The target is a plasmid stabilization protein from Flavobacteriales, or possibly one domain of it: MEKTIIFSQAFHQSIEELIYVLYAKKYFGFKTDSHAYAQKIYDFISINVTMPNSRKSPFNFQQYGKKYIKYKANSHTTWYIFFDQKGDRFVINYILNNHSQEYPELF

Our starting binder is this nanobody: QLQLVESGGGLVQAGGSLRLSCTASGSTGTRGWFRQGPGKEREFVAYIFRYDGSTYYADSVKGRFTISRDNAKNTLYLQMNSLKSEDTAVYYCAALIIRGLYYNLVWGKGTRVTVSS

This is the structural model for those sequences.
Amino acid sequence: MEKTIIFSQAFHQSIEELIYVLYAKKYFGFKTDSHAYAQKIYDFISINVTMPNSRKSPFNFQQYGKKYIKYKANSHTTWYIFFDQKGDRFVINYILNNHSQEYPELF
Amino acid sequence: QLQLVESGGGLVQAGGSLRLSCTASGSTGTRGWFRQGPGKEREFVAYIFRYDGSTYYADSVKGRFTISRDNAKNTLYLQMNSLKSEDTAVYYCAALIIRGLYYNLVWGKGTRVTVSS
Repeated sequence: MEKTIIFSQAFHQSIEELIYVLYAKKYFGFKTDSHAYAQKIYDFISINVTMPNSRKSPFNFQQYGKKYIKYKANSHTTWYIFFDQKGDRFVINYILNNHSQEYPELF
Repeated sequence: QLQLVESGGGLVQAGGSLRLSCTASGSTGTRGWFRQGPGKEREFVAYIFRYDGSTYYADSVKGRFTISRDNAKNTLYLQMNSLKSEDTAVYYCAALIIRGLYYNLVWGKGTRVTVSS
């Protein structure tokens, strides 16, 4: 049994920007730590998006996908990942965290 | 074609321990364990990150379960201690395969664990 997880270019751009903000705010001691942190998010998404615990995206966020999952990375940062599913294919379109300007609109 | 073969499942009394193994037939990225209890959805248990070997656990198993790997044998392990009836499930090994612009998640056939009271 095989699932396919596809990351859009918009997702790649969004995560790079958000990780850079965390690095600039001294969440990481070295730049290589930010790359490892980003890779863990990709792996987490790839593993967890196939699970049945996703939530319905609010109307304002449905342009990014009908579903989202969350990942609590630590006591300070929770990531929200938006995607669509067609059968065994999962397309990951957007990411934000609880520090993003858009975060209050998620509720 | 990658194959994942789980072993080590069985019947065990509450409070007991069991070790699961998962051998891969080829190269893998990040690997992990999942489970599906009777009448429940499949849920995440643990994974071990390929980049630095760090681990991540579901809250329900933290402190009781330990994931590990033996790269020479291409084998992933799950040490399960202090087992509870809630841990009764089919346990699945899964692996990420990077295929350029996308990832594939590949599953094993599963191994059954039954925890009796």

We number each chain sequentially, without an antibody scheme. Every structure and outcome here is computed, and nothing is measured.

The site has two main parts. One is the target's N-terminal stretch, M1 to F7, mostly strand, which forms backbone hydrogen bonds with binder Y103, L105 and W107. The other is a helical face, where target K40 and D43 offer charges and I47 offers a hydrophobic surface. We compare each mutant with the baseline, meaning the best design so far.

We begin with Y103W/N104R. Binder Y103 pairs with the backbone of target I5, touches F7 and S46, and hydrogen-bonds to Q39, while N104 bonds to target E2, K3 and T4. The pair is predicted to be very harmful. No reliable binding arrangement emerges, so contacts cannot tell us which change is responsible.

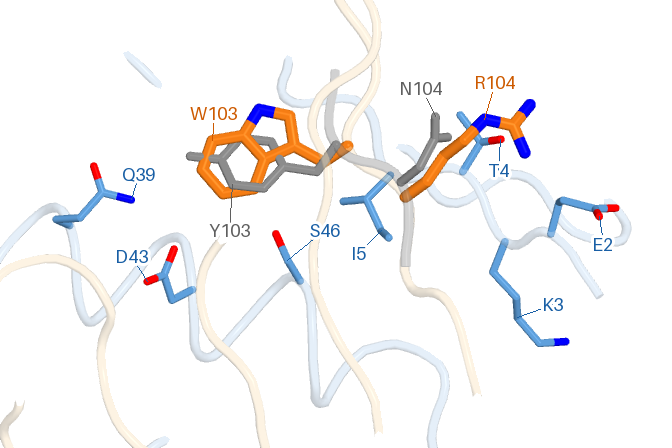
Y103W/N104R near target E2, I5 and Q39, with old side chains gray, new ones orange and target residues blue. Here and below, any dashes link polar atoms that lie close in one sampled model; only those that persist from model to model count as bonds in the text.

Next comes Y51V, at a binder tyrosine resting against A36 on the target helix. This change is predicted to be helpful, and it enters the baseline. Valine keeps A36 and also reaches target Q39 and K40, so the compact side chain probably sits more snugly on the helix.

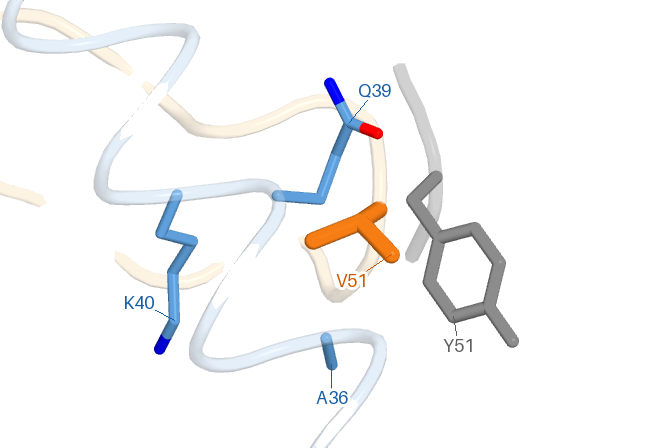
Y51V beside target A36, Q39 and K40.

Now consider F49R/Y56W. Binder F49 lies against target K40 and D43, and Y56 against target F44. The prediction is that this is very harmful, and the nanobody has no dependable placement. Arginine may be repelled by K40, or tryptophan may be too bulky; we cannot separate the two.

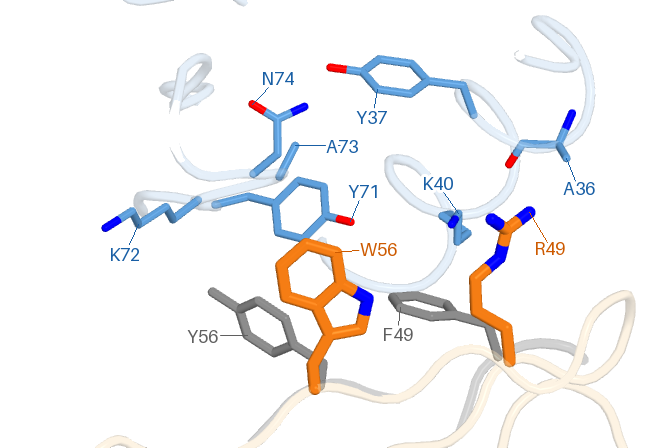
F49R/Y56W laid onto the earlier design's pose, near target A36, K40 and Y71.

In L96R/R99K, we change a leucine touching target D43, S46 and I47, and an arginine salt-bridged to target E2. This mutant is predicted to be severely harmful. It yields no trustworthy complex. Since lysine preserves the charge at 99, the likelier problem is putting a charge where leucine was packed.

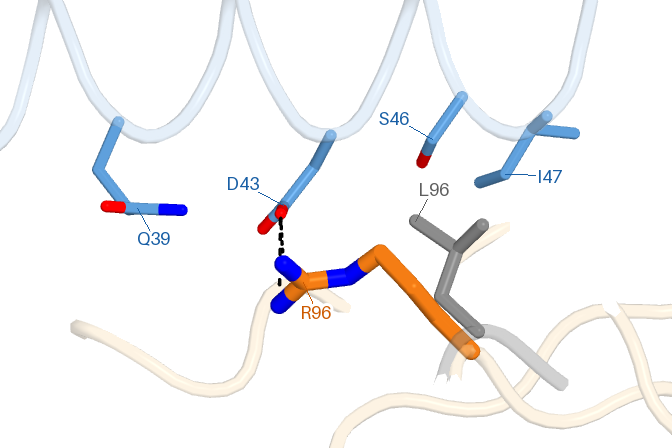
L96R among target D43, S46 and I47.

What about R99Y/Y103N? Binder R99 has that bridge to target E2, and Y103 spans the target's strand and helix. Together the changes are predicted to be harmful. Y99 finds no stable partner. N103 keeps the I5 backbone bond and hydrogen-bonds to S46, but gives up F7 and Q39. The losses at either position could outweigh a new contact between binder T30 and target I47.

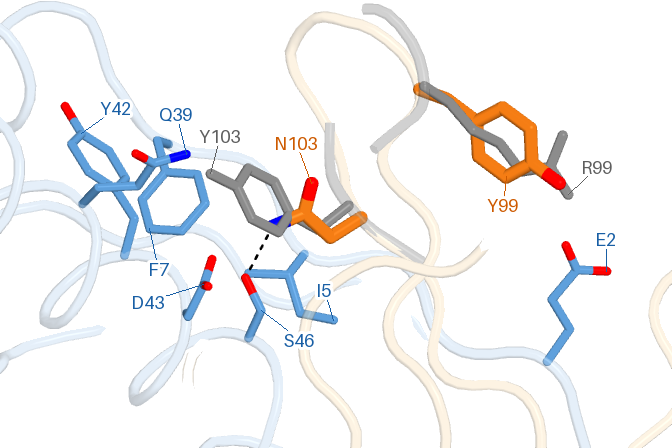
R99Y/Y103N with target E2, I5, F7 and S46.

Take N104R alone, where the baseline's asparagine hydrogen-bonds to target E2 and the K3 backbone. It is predicted to be harmless, with no real gain, so we keep asparagine. R104 forms a salt bridge to E2 while binder R99 loses its own, plausibly an even trade. That points to Y103W, alone or in combination, as the trouble in our first mutant.

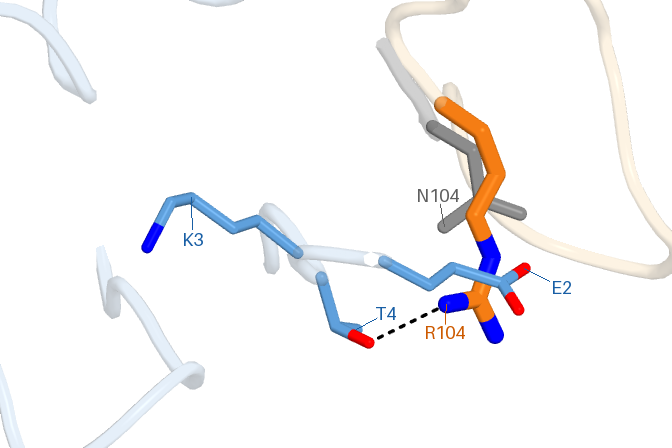
N104R beside target E2, K3 and T4.

Y102I/Y103R replaces neighboring tyrosines. Binder Y102 covers target T4 and I6, while Y103 contacts I5, F7, Q39 and S46. This pair is predicted to be very helpful, and both changes carry forward. I102 retains I6, and R103 keeps I5, F7 and S46 while exchanging Q39 for target Y42. Nearby, binder L101 now pairs with the backbone of target F7 and touches H12. The longer strand pairing may explain the gain, despite losses such as the bridge from binder R99 to E2.

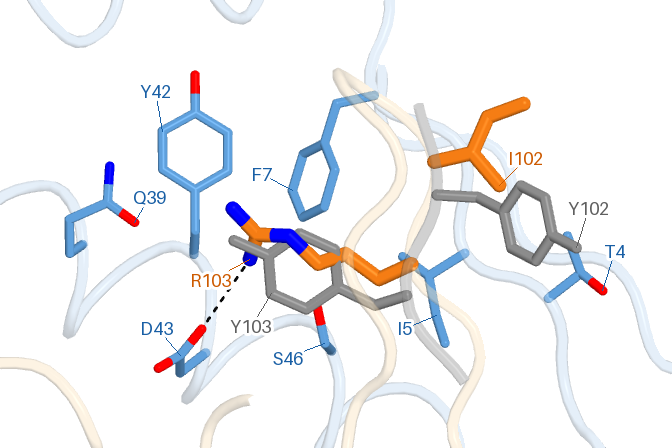
Y102I/Y103R with target T4, I5, F7 and Y42.

From this baseline we try T30N/L105I. Binder T30 hydrogen-bonds to target D43, and L105 pairs with the backbone of target K3 and touches T50. The changes are predicted to be strongly harmful. N30 still bonds to D43, but I105 leans on target I5 and the K3 pairing disappears. Binder I102 and V106 also lose their strand contacts, suggesting that the strands no longer align well.

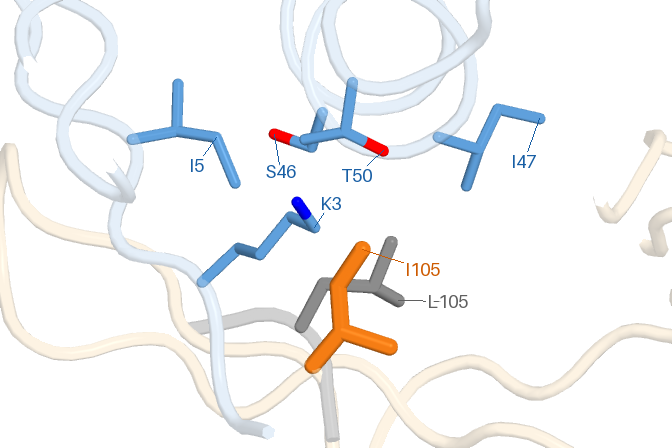
L105I near target K3, I5 and T50.

Back at the helix, V51Q/D52W changes the valine contacting target A36, Q39 and K40, and the aspartate salt-bridged to K40. Here the predicted effect is very harmful. Q51 only grazes Q39, and W52 rests on A36. Neither engages K40, so losing both packing and charge pairing there is a likely cause.

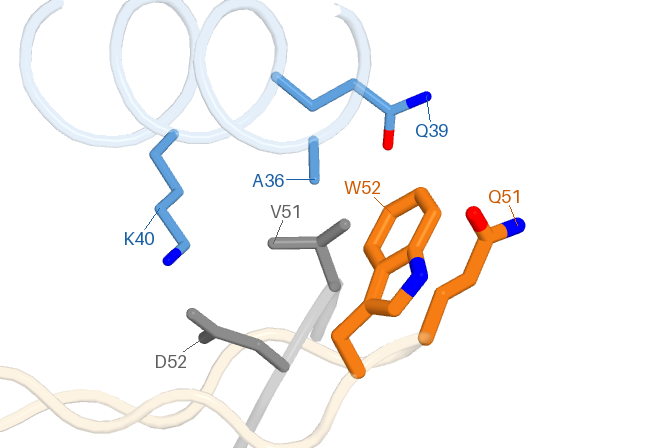
V51Q/D52W facing target A36, Q39 and K40.

L96W/R103F brings in aromatic rings where binder L96 meets target D43, S46 and I47, and R103 meets I5, F7, Y42 and S46. The combination is predicted to be highly harmful, leaving no convincing bound structure. Both positions border S46, so the rings may compete for space.

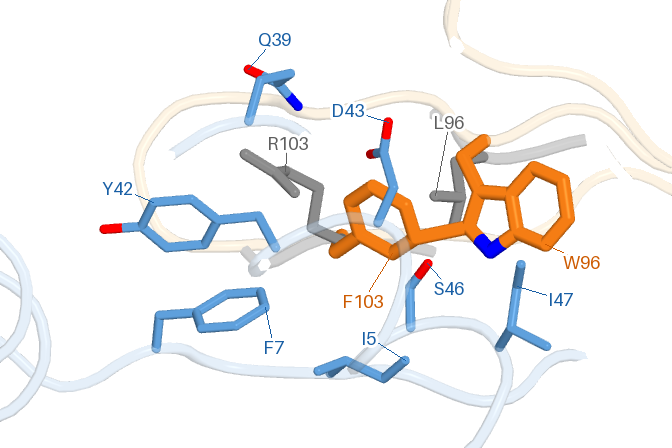
L96W/R103F around target F7, Y42, S46 and I47.

Y47F removes a hydroxyl from a binder ring lying on target I47. The change is predicted to be harmless but no improvement, and tyrosine stays. Phenylalanine touches target F44 as well as I47, which suggests that the ring does the work and the hydroxyl is dispensable.

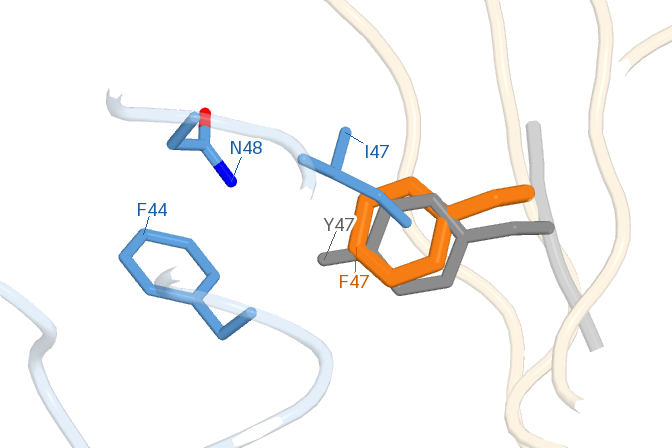
Y47F next to target F44, I47 and N48.

Y47K/S54Q changes that same ring on target I47, along with a serine that hydrogen-bonds to target K40. These are predicted to be very harmful together. Q54 preserves the bond, but K47 hardly reaches target F44 and I47, and binder D52 and W107 lose some packing. Replacing a ring with a charge on this hydrophobic patch seems the likelier cause.

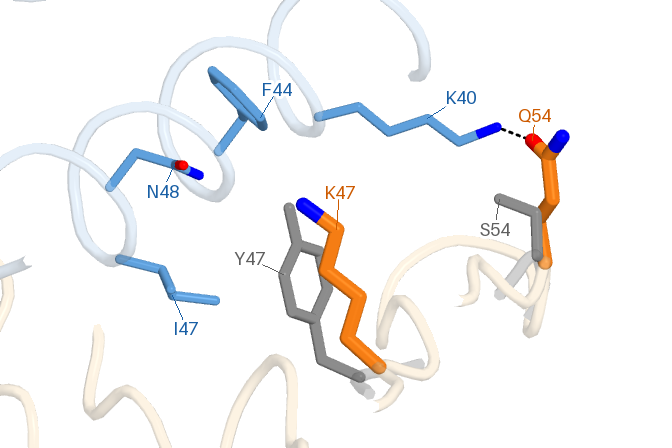
Y47K/S54Q with target K40, F44 and I47.

In D52S/Y56R, the old aspartate pairs with target K40 and the old tyrosine touches target F44. We get a mutant predicted to be severely harmful. R56 keeps F44 and adds target Y71, but S52 merely brushes K40, and binder V51 comes away from A36 and K40. As with D52W, the missing salt bridge may loosen the hold on the helix.

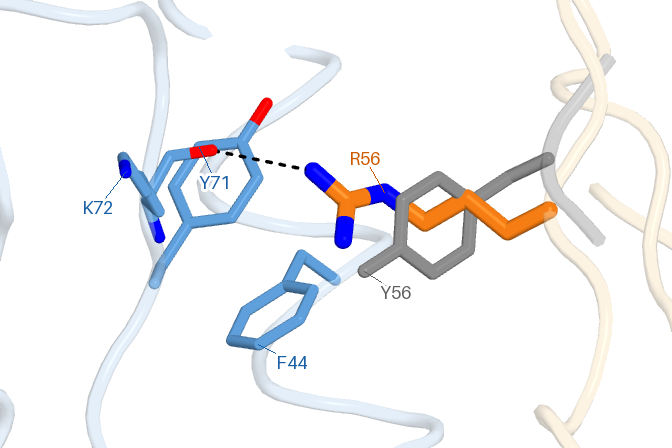
Y56R beside target F44, Y71 and K72.

F49D/L105E introduces acids where binder F49 lies on target K40 and D43, and L105 contacts target K3 and T50. Predicted to be very harmful, this mutant has no well-defined docking position. Aspartate might repel D43, and glutamate might suit the leucine's surroundings poorly.

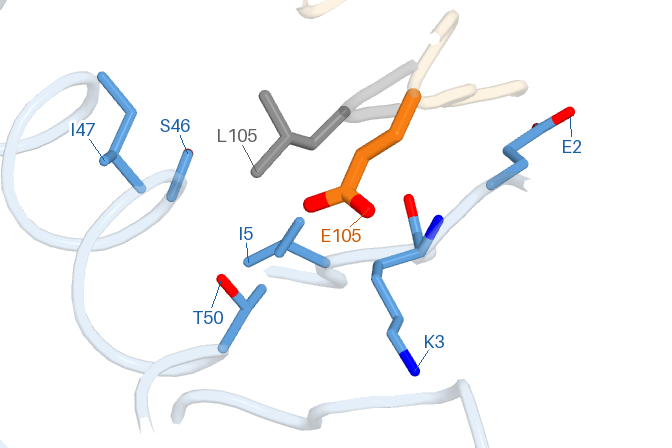
L105E laid onto the earlier design's pose, near target K3, I5 and T50.

Now take F49Y/R103Y. Binder F49 again starts on target K40 and D43, and R103 on I5, F7, Y42 and S46. The pair is predicted to be helpful and becomes the baseline. Y49 keeps the same partners, while Y103 holds the arginine's contacts and adds a hydrogen bond to target Q39. That bond may contribute, although neither change is tested alone and binder I102 loses target I6.

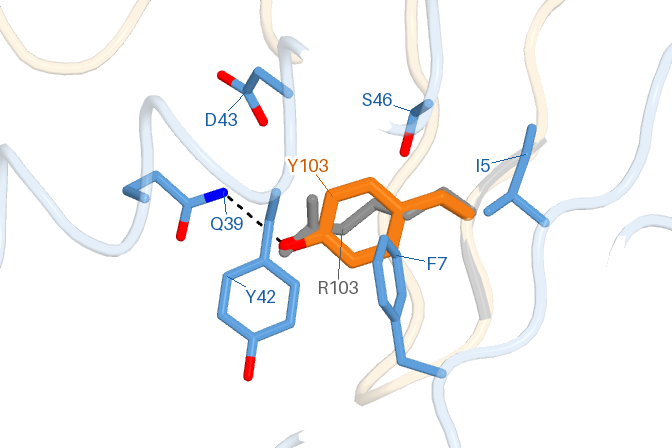
R103Y among target F7, Q39, Y42 and S46.

Along the strand, L105D/V106Y changes a leucine paired with the backbone of target K3 and a valine touching target E2. The effect is predicted to be very harmful, with no credible complex to inspect. An acid at 105 may again be unwelcome, though the larger residue at 106 could also matter.

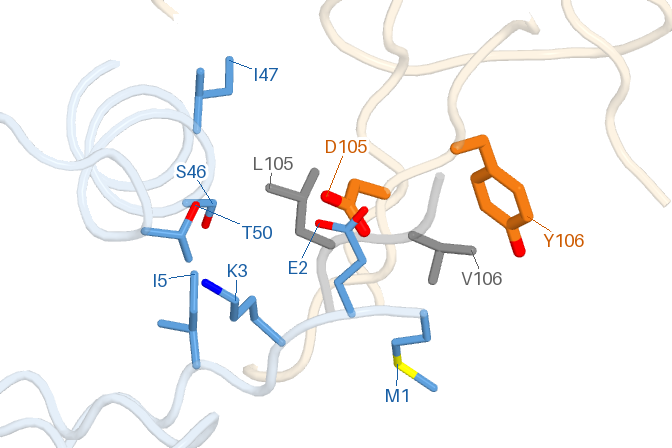
L105D/V106Y near target E2, K3 and T50.

With I98R/Y103S, we change an isoleucine that just skims target Q39 and D43, and the tyrosine contacting I5, F7, Q39, Y42 and S46. This is predicted to be harmful. R98 bonds to Q39, touches Y42 and forms a salt bridge to D43. S103 bonds to I5 and S46 but leaves F7, while binder N104 loses its bond to target E2 and W107 releases M1. The gains on the helix apparently cannot repay a weaker hold on the strand.

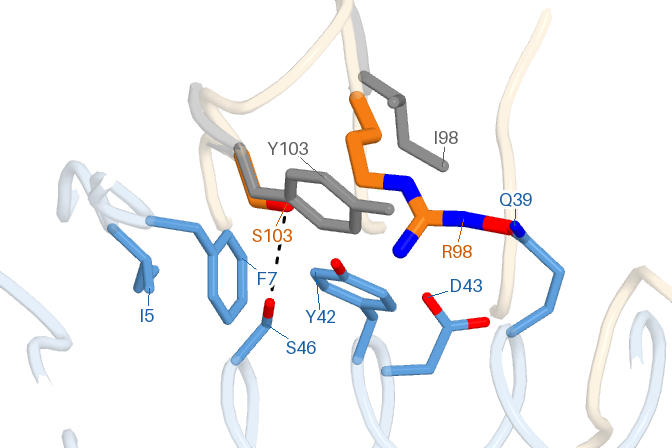
I98R/Y103S with target F7, Q39, Y42 and D43.

The best design overall carries F49Y/Y51V/Y102I, with tyrosine back at 103, and is predicted to be far better than the start: QLQLVESGGGLVQAGGSLRLSCTASGSTGTRGWFRQGPGKEREFVAYIYRVDGSTYYADSVKGRFTISRDNAKNTLYLQMNSLKSEDTAVYYCAALIIRGLIYNLVWGKGTRVTVSS

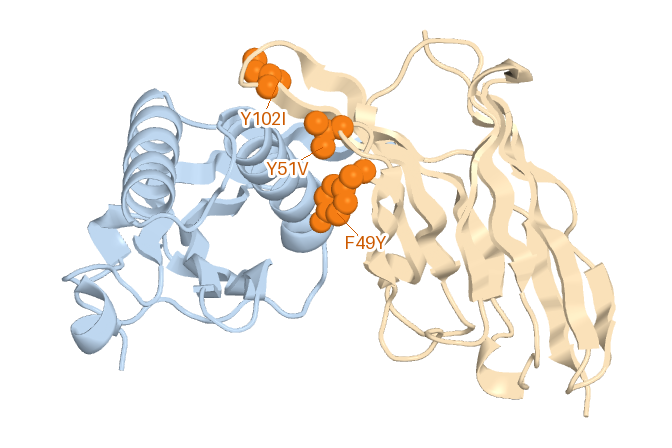
The final complex, with the target pale blue, the binder pale orange and side chains that differ from the start as orange spheres.

So what does this target want? The predictions favor extended backbone pairing, with binder L101, Y103, L105 and W107 facing target F7, I5, K3 and M1. At 103 they favor tyrosine or arginine, long enough to reach target F7 and Y42. The best designs keep leucine at 105 and carry isoleucine at 102, while 104 tolerates asparagine or arginine.

On the helix, they favor a compact valine at binder 51, aspartate at 52 to pair with target K40, an aromatic ring at 49 against K40 and D43, and both leucine at 96 and a ring at 47 against target I47.

The warnings are less certain, because each comes from paired changes. Still, the predictions argue against charges at binder 47, 49, 96 or 105, tryptophan at 96 or 103, isoleucine at 105, short polar residues at 103, and giving up the acid at 52.